# Fitting a helical minibinder to a putative NHN endonuclease

Target, a putative NHN endonuclease: MRVRKAKEWSDELKDEIRRRYRHERGILIHKTNSKASRTTKEGQFYKVGDIVKVSKVTAGHLKVSFSFEGKQYFELVHRIVFFLEHGYCPPVIDHIDGNPENNDPPNLREATQKQNTQNMRRNNQTKTSNFKGVHYNSRSGKWVAQIRDNEGNKVYIGQFDLEIDAAIVYNDYAYKYHGEFAVFNVI

Starting binder, 67 residues: DEEEKIAILSAILKRIFKFFFSLYKRARAKGQPEKYRFFSRLWFRYFRLRVELRRGDISIEELLERL

Predicted starting complex, target first:
């Protein structure tokens, strides 16, 4: 099965988000009181004007959770802030300064998936190669080439003694899978 | 006419890069890295020129100067 990006919010979900939240420079603030119930834990009460409790996902982004129409939602804070500021929510939103906790609207920009991936590689990963789809395997002492196919599945291409050879063969597979739309390594 | 010239040149460039791609594939299969590195640069060069021509990023004159 193909892994998909975040789906568009329904109009009903957008209305619920506007009902629940406002923000001050990217910090979410409650617009409603929590409901009293026997299942509500002490630390889950909130009132209008309280700062929304957030949690981190592994990549350092901030998220909130809420229930709406019997369904549990987990939404990224920067997506909510962008929506509250601009009235729509694009598929990918980038943090200009590279800090995923800085959700101040001037720090948020609409981005393509390719741009966001490239930015994350520069800022967040220890890379072993400048070539797309190539990394060093210290256990084998060889360069590994891999690519995503048309369905988004990772495909192992092979291991090579030289980095340049991994990059060359990556281009072969990129052409096979993506044709004229392939992103190639410059050899 | 210019559209017809672009179609003809695009077809020629396609034949050229396919030729070098076939040489690359044979050298790859034979484990000849100096050869497949060389043919890889050639097939990629002509492939990119064709894409640029078809997109209108270069003119016919610019293409001919780069050949």
């Amino acid at each position: 099965m193909r892994v998909r990006k975040a789906k568009e919010w329904s109009d009903e979900l957008k209305d619920e988000i506007r009902r629940r939240y406002r923000h001050e420079r990217g910090i979410l603030i409650h617009k409603t009181n929590s409901k009293a119930s026997r299942t509500t834990k002490e630390g889950q009460f909130y009132k209008v004007g309280d700062i929304v409790k957030v949690s981190k996902v592994t990549a350092g982004h901030l998220k909130v959770s809420f229930s709406f129409e019997g369904k549990q939602y987990f939404e990224l804070v920067h997506r909510i802030v962008f929506f509250l500021e601009h009235g729509y929510c694009p598929p990918v939103i980038d943090h200009i300064d590279g800090n995923p906790e800085n959700n101040d609207p001037p720090n948020l920009r609409e981005a393509t998936q390719k741009q966001n991936t490239q930015n994350m590689r520069r800022n967040n990963q220890t890379k072993t190669s400048n070539f797309k789809g190539v990394h060093y395997n210290s256990r084998s002492g060889k360069w590994v080439a891999q690519i995503r196919d048309n369905e988004g599945n990772k495909v192992y291409i092979g291991q090579f003694d030289l980095e340049i050879d991994a990059a060359i063969v990556y281009n072969d597979y990129a052409y096979k899978y993506h044709g004229e739309f392939a992103v190639f390594n410059v050899i | 006419d210019e559209e017809e010239k672009i179609a003809i040149l695009s077809a020629i460039l396609k034949r050229i890069f396919k030729f070098f791609f076939s040489l690359y594939k044979r050298a790859r299969a034979k484990g000849q890295p100096e050869k497949y590195r060389f043919f890889s640069r050639l097939w990629f060069r002509y492939f990119r020129l064709r894409v640029e021509l078809r997109r209108g990023d270069i003119s016919i004159e610019e293409l001919l100067e780069r050949l």

The site lies near the target's C-terminus. A helix presents hydrophobic Ile168, Val169 and Tyr175 among polar Asp165, Asn171 and Asp172, and the following loop adds Glu180, Phe181, Phe184 and Ile187. Two binder helices lie against this surface. Residues numbered above 67 are the target's, and the rest are the binder's unless stated otherwise. All structures and binding outcomes here come from computation, not experiment.

## Candidate 1: R28H/R37E/S40Q/R50L

In the starting design, Arg28 rests on Val169, Arg37 and Ser40 touch Ile168, and Arg37 and Arg50 form salt bridges with Asp165 and Glu180, respectively. The candidate ranks lower, with no reliable pose. Removing two positive charges from acidic partners, and making one negative, is a plausible cause.

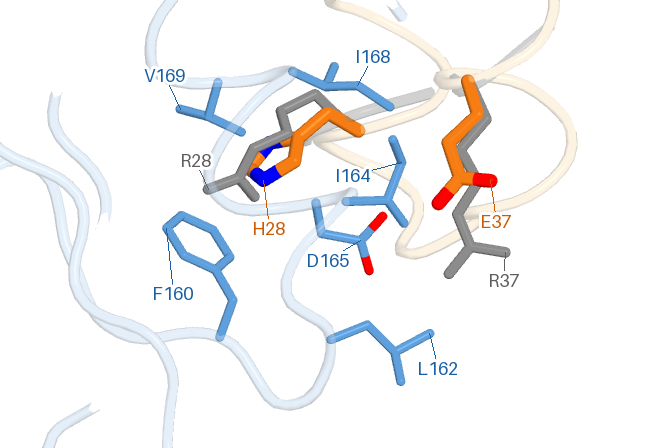
R28H and R37E near Asp165, Ile168 and Val169, with old side chains gray, new ones orange and target residues blue. Here and below, any dashes link polar atoms that lie close in one sampled model; the description keeps to bonds found in a majority of the models.

## Candidate 2: F17M/P33Y/R41M

Phe17 packs against Tyr175, Arg41 grazes Ile187, and Pro33 has no regular partner. Predicted binding is reduced, and the binder cannot be placed with confidence. Losing the aromatic ring at 17 is my first suspect, since it makes the only substantial contact of the three.

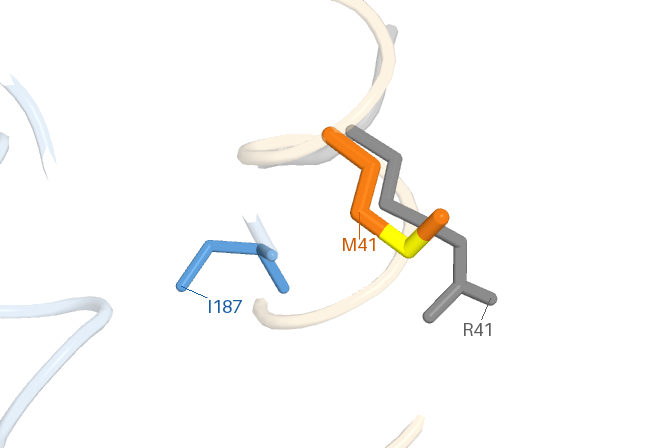
R41M beside target Ile187.

## Candidate 3: Y24M/R28Y/F47Y/R50H

Tyr24 lies across Ile168 and hydrogen-bonds to Asp172, while Phe47 sits against Tyr175, Glu180 and Phe184. Arg28 meets Val169, and Arg50 pairs with Glu180. The set is predicted to be damaging and leaves the pose uncertain. Methionine cannot supply Tyr24's hydrogen bond, and histidine is mostly uncharged, so polar contacts may suffer at both ends of the site.

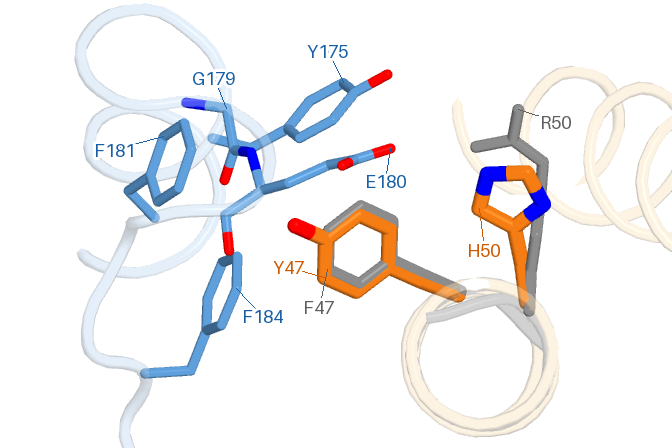
F47Y and R50H with target Tyr175, Glu180 and Phe184.

## Candidate 4: R45H/R50K

Arg45 makes no consistent target contact, whereas Arg50 holds its salt bridge to Glu180. Predicted binding is improved, making this the running best. Neither new side chain engages the target steadily. The binder shifts, bringing Val51 onto Glu180 but losing the Lys25–Asp172 and Trp43–Phe184 contacts. These exchanges do not explain the gain.

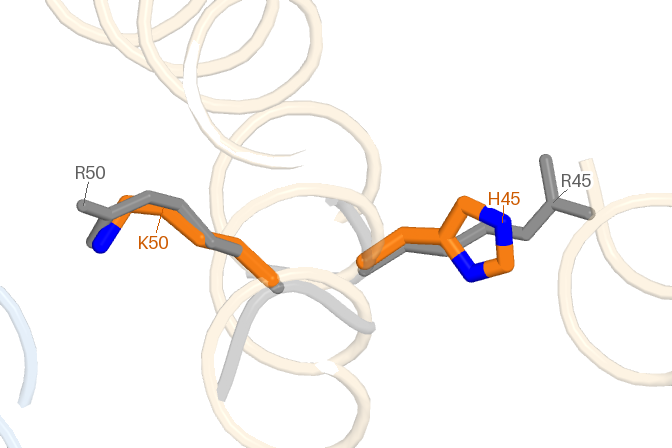
R50K and R45H, with no target residue near enough to draw.

## Candidate 5: R37Q/F47I/R55K

Arg37 pairs with Asp165, Phe47 lies against Tyr175 and Phe184, and Arg55 now hydrogen-bonds to the Glu180 backbone. This combination ranks below the running best and yields no dependable complex. Neutral glutamine cannot form the salt bridge, and β-branched isoleucine may fit poorly at 47.

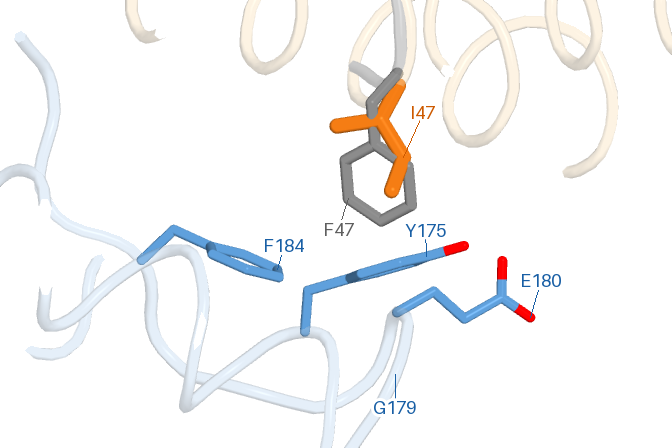
F47I near target Tyr175, Glu180 and Phe184.

## Candidate 6: F47Y/R55I

These changes replace the ring that contacts Tyr175, Glu180 and Phe184, and the arginine that binds the Glu180 backbone. Predicted binding is essentially unchanged, so the running best stays. Tyr47 keeps the packing and adds hydrogen bonds to the Gly179 and Glu180 backbone, while Ile55 only brushes the target. As the pose moves, Arg54 takes up the backbone bond to Glu180, but Tyr36 loses its bond to Asp165. Gains and losses seem to cancel.

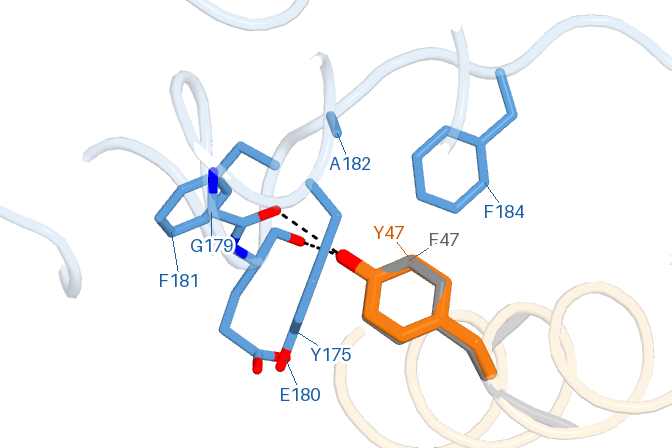
F47Y among target Tyr175, Gly179, Glu180 and Phe184.

## Candidate 7: F44M/R48Q/D57E

Phe44 packs against Phe184, Arg48 just reaches Val186, and loop residue Asp57 has no steady partner. The candidate ranks higher, and all three changes carry forward. Met44 touches both Asn171 and Phe184, Trp43 regains Phe184, and Phe47 reaches Gly179. Gln48 and Glu57 make no lasting contact, so a better fit of flexible methionine is a likely, though not isolated, cause.

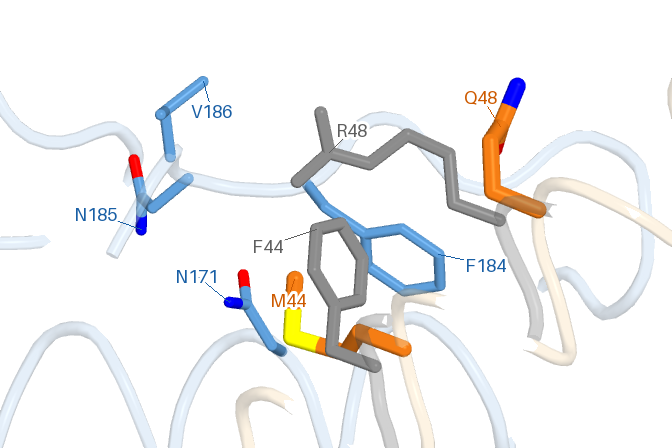
F44M and R48Q near target Asn171, Phe184 and Val186.

## Candidate 8: K25H/R28V/M44H

Lys25 again pairs with Asp172 in the running best, Arg28 lies on Val169, and Met44 spans Asn171 and Phe184. Predicted binding is sharply reduced, with no trustworthy pose. The changes probably cost a salt bridge, shorten the reach toward Val169 and put a polar ring against Phe184.

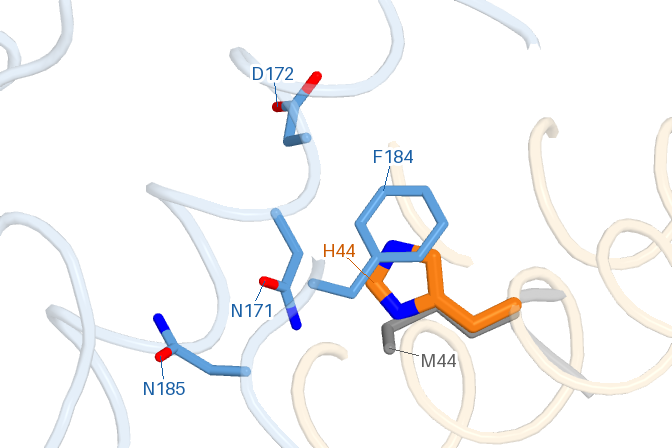
M44H near target Asn171 and Phe184.

## Candidate 9: R28M/F47L

Arg28 contacts Val169, and Phe47 contacts Tyr175, Gly179, Glu180 and Phe184. The pair is predicted to be advantageous and enters the running best. Met28 retains Val169, and Leu47 keeps every partner but Gly179. In the shifted pose, Ser40 meets Ile168, Trp43 meets Asp172 and Lys50 pairs with Glu180, although Arg55 loses its backbone bond. The smaller leucine may let the second helix settle more favorably, and methionine suits a hydrophobic neighbor.

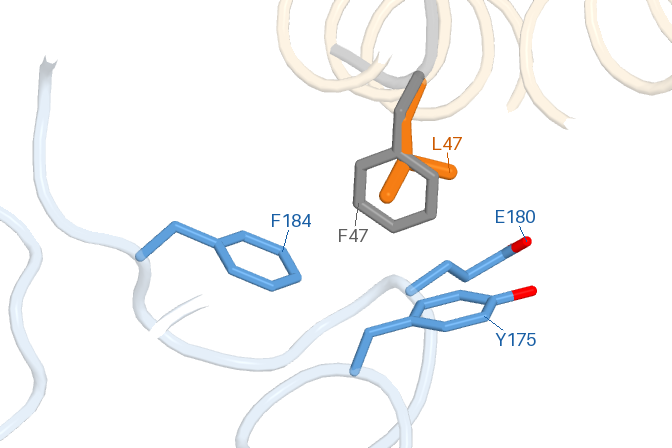
F47L with target Tyr175, Glu180 and Phe184.

## Candidate 10: R41M/K50R

Arg41 now packs on Ile187, and Lys50 is salt-bridged to Glu180. The changes are predicted to be tolerated, but bring no gain and are not kept. Arg50 preserves the bridge, suggesting that either basic residue serves. Met41 lets go of Ile187, and the Phe21–Tyr175 and Trp43–Phe184 contacts also lapse at no evident cost.

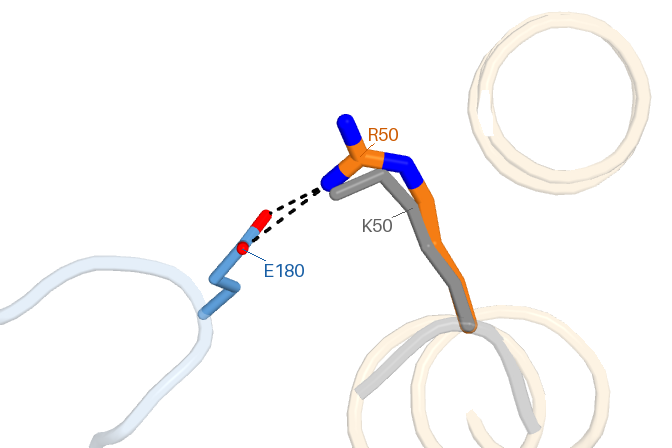
K50R beside target Glu180.

## Candidate 11: E3D/S40A/R54K/S59T

Ser40 sits against Ile168 and Arg54 pairs with Glu180, while Glu3 and Ser59 have no regular target contact. Together the changes improve predicted binding, giving a new running best. Ala40 stays on Ile168, and Lys54 disengages. The binder repositions so that Lys14 and Phe17 reach Glu180 and Met44 reaches Ile187, at the expense of the Phe21–Tyr175 and Trp43–Phe184 contacts. Alanine favors helices and suits a hydrophobic partner, but its share of the gain is unknown.

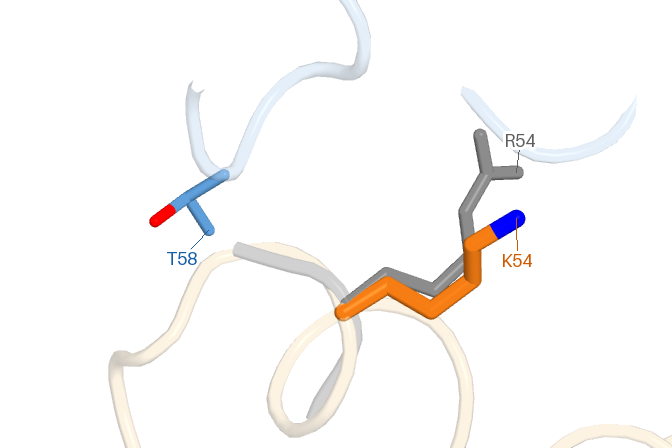
R54K with the target's Thr58.

## Candidate 12: L42K/L67A

Neither leucine touches the target consistently. The candidate ranks about level with the running best, which is retained. The replacements also make no steady contact, consistent with the neutral result. In a shifted pose, Lys54 replaces Lys14 at Glu180, Phe17 leaves that residue, and Trp43 leaves Tyr175.

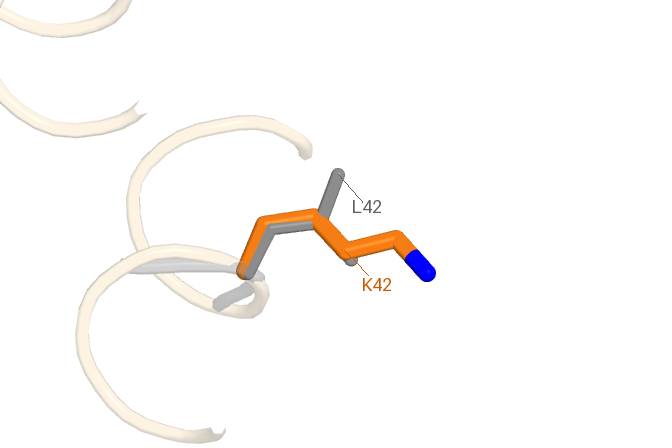
L42K, with no target residue within drawing range.

## Candidate 13: F21L/R41Q/V51Y/E57D

Phe21 lies on Asp172, Arg41 on Ile187, and Val51 on Glu180 and Phe181, while Glu57 has no steady partner. The ranking falls steeply. Leu21 scarcely reaches Asp172, Gln41 moves to Ile168, and Tyr51 spreads over Tyr175, Gly179, Glu180 and Phe184. Phe17 loses both its partners and Lys14 its salt bridge, suggesting that the bulky tyrosine crowds the first helix off this patch.

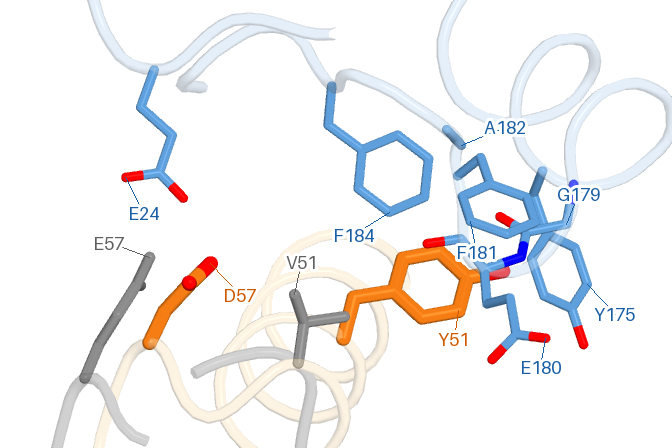
V51Y and E57D, shown with target Tyr175, Glu180, Phe181 and Phe184.

## Candidate 14: K14E/F17T/Y24F/K50M

Lys14 and Lys50 both pair with Glu180, Phe17 packs on Tyr175 and Glu180, and Tyr24 contacts Ile168 and Asp172. These changes are predicted to be severely damaging. Glu14 and Thr17 lose touch with the target, Phe24 keeps only Ile168, and Met50 moves to Tyr175. The Lys25–Asp172 bridge also breaks. Stripping polar partners from two carboxylates probably accounts for much of the loss.

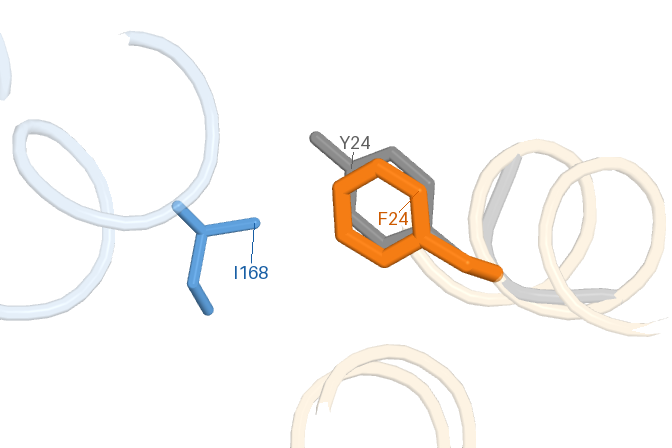
Y24F beside target Ile168.

## Candidate 15: Y24R/R41W/V51N

Tyr24 covers Ile168 and bonds to Asp172, Arg41 contacts Ile187, and Val51 contacts Glu180 and Phe181. The candidate ranks far lower. Arg24 forms a salt bridge with Asp172 but abandons Ile168, and Lys25 loses its own bridge. Asn51 bonds to the Glu180 backbone and retains Phe181, while Trp41 only skims Ile187 and Met44 leaves it. The new polar bonds apparently do not repay the lost packing.

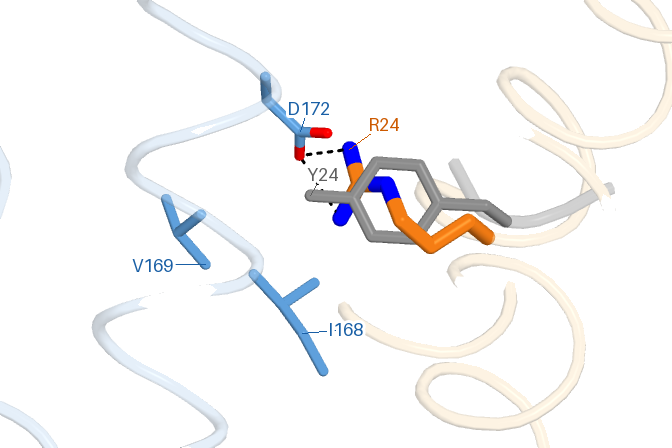
Y24R with target Ile168, Val169 and Asp172.

## Candidate 16: F17V/R37K

Phe17 rests on Tyr175 and Glu180, and Arg37 pairs with Asp165 while lying along Ile168. Predicted binding is greatly reduced, and no convincing pose emerges. Valine may be too short to reach Tyr175. Lysine keeps the charge but lacks arginine's flat, multiply hydrogen-bonding head, so either change could be responsible.

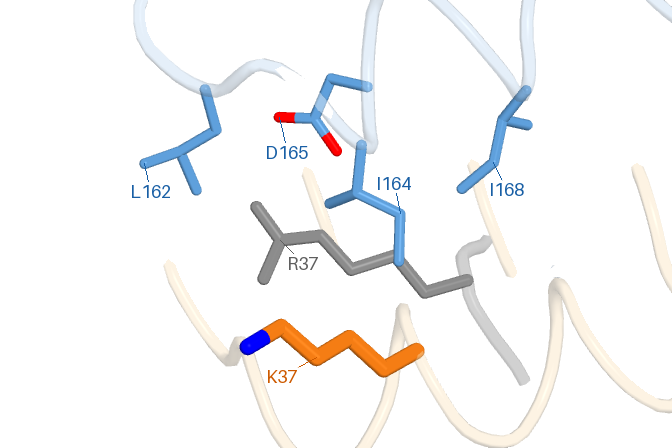
R37K near target Asp165 and Ile168.

## Candidate 17: F17I/R37K/A40S/M44Q

Phe17 contacts Tyr175 and Glu180, Arg37 binds Asp165, Ala40 touches Ile168, and Met44 spans Asn171, Phe184 and Ile187. This set ranks well below the running best, by a large margin, and its placement is unresolved. Serine at 40 was compatible with earlier designs, so suspicion falls on the lost ring, the lost arginine and a polar amide facing Phe184.

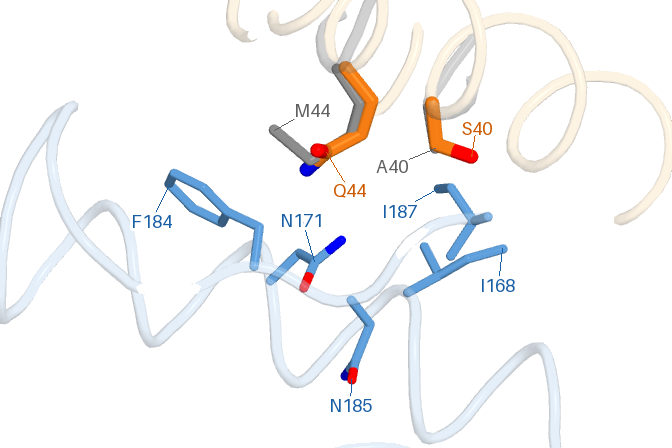
M44Q and A40S near target Ile168, Asn171, Phe184 and Ile187.

## The final design

Candidate 11 is the best overall, combining the changes from candidates 4, 7, 9 and 11. It ranks far above the start, and its predicted interface is confident.

Final binder: DEDEKIAILSAILKRIFKFFFSLYKRAMAKGQPEKYRFFARLWMHYLQLKVELKRGEITIEELLERL

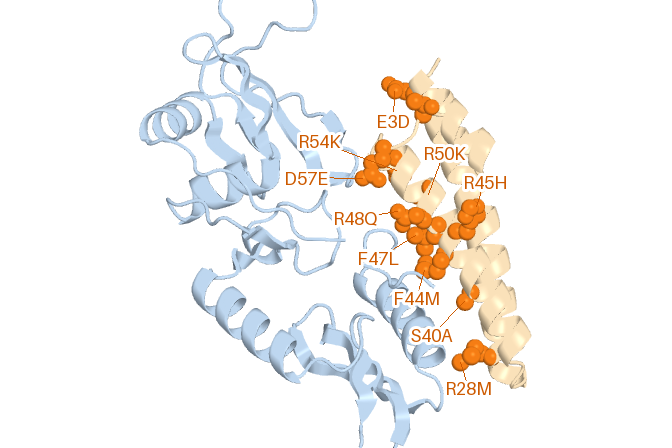
The final complex, with the target pale blue, the binder pale orange and side chains that differ from the start as orange spheres.

## What this target wants

The predictions favor hydrophobic packing flanked by partners for three target carboxylates. Asp165 takes Arg37 and the Tyr36 hydroxyl, Asp172 takes Tyr24 and Lys25, and Glu180 takes Lys14 and a basic residue at 50. Tyrosine seems especially apt at 24 because it also covers Ile168.

For packing, the models favor Phe17, Trp43 and Leu47 around Tyr175, Phe21 against Asp172, a small residue at 40 against Ile168, Met44 against Phe184 and Ile187, and compact Val51 beside Phe181. Position 47 also accepts phenylalanine or tyrosine, and the contact from 41 to Ile187 appears dispensable.

The predictions argue against replacing Phe17, Tyr24 or Arg37, since every candidate that does so ranks lower. They also disfavor acidic residues facing the carboxylates, polar residues at 44 and a large ring at 51. Every candidate carries several changes, so these preferences for single positions remain inferences.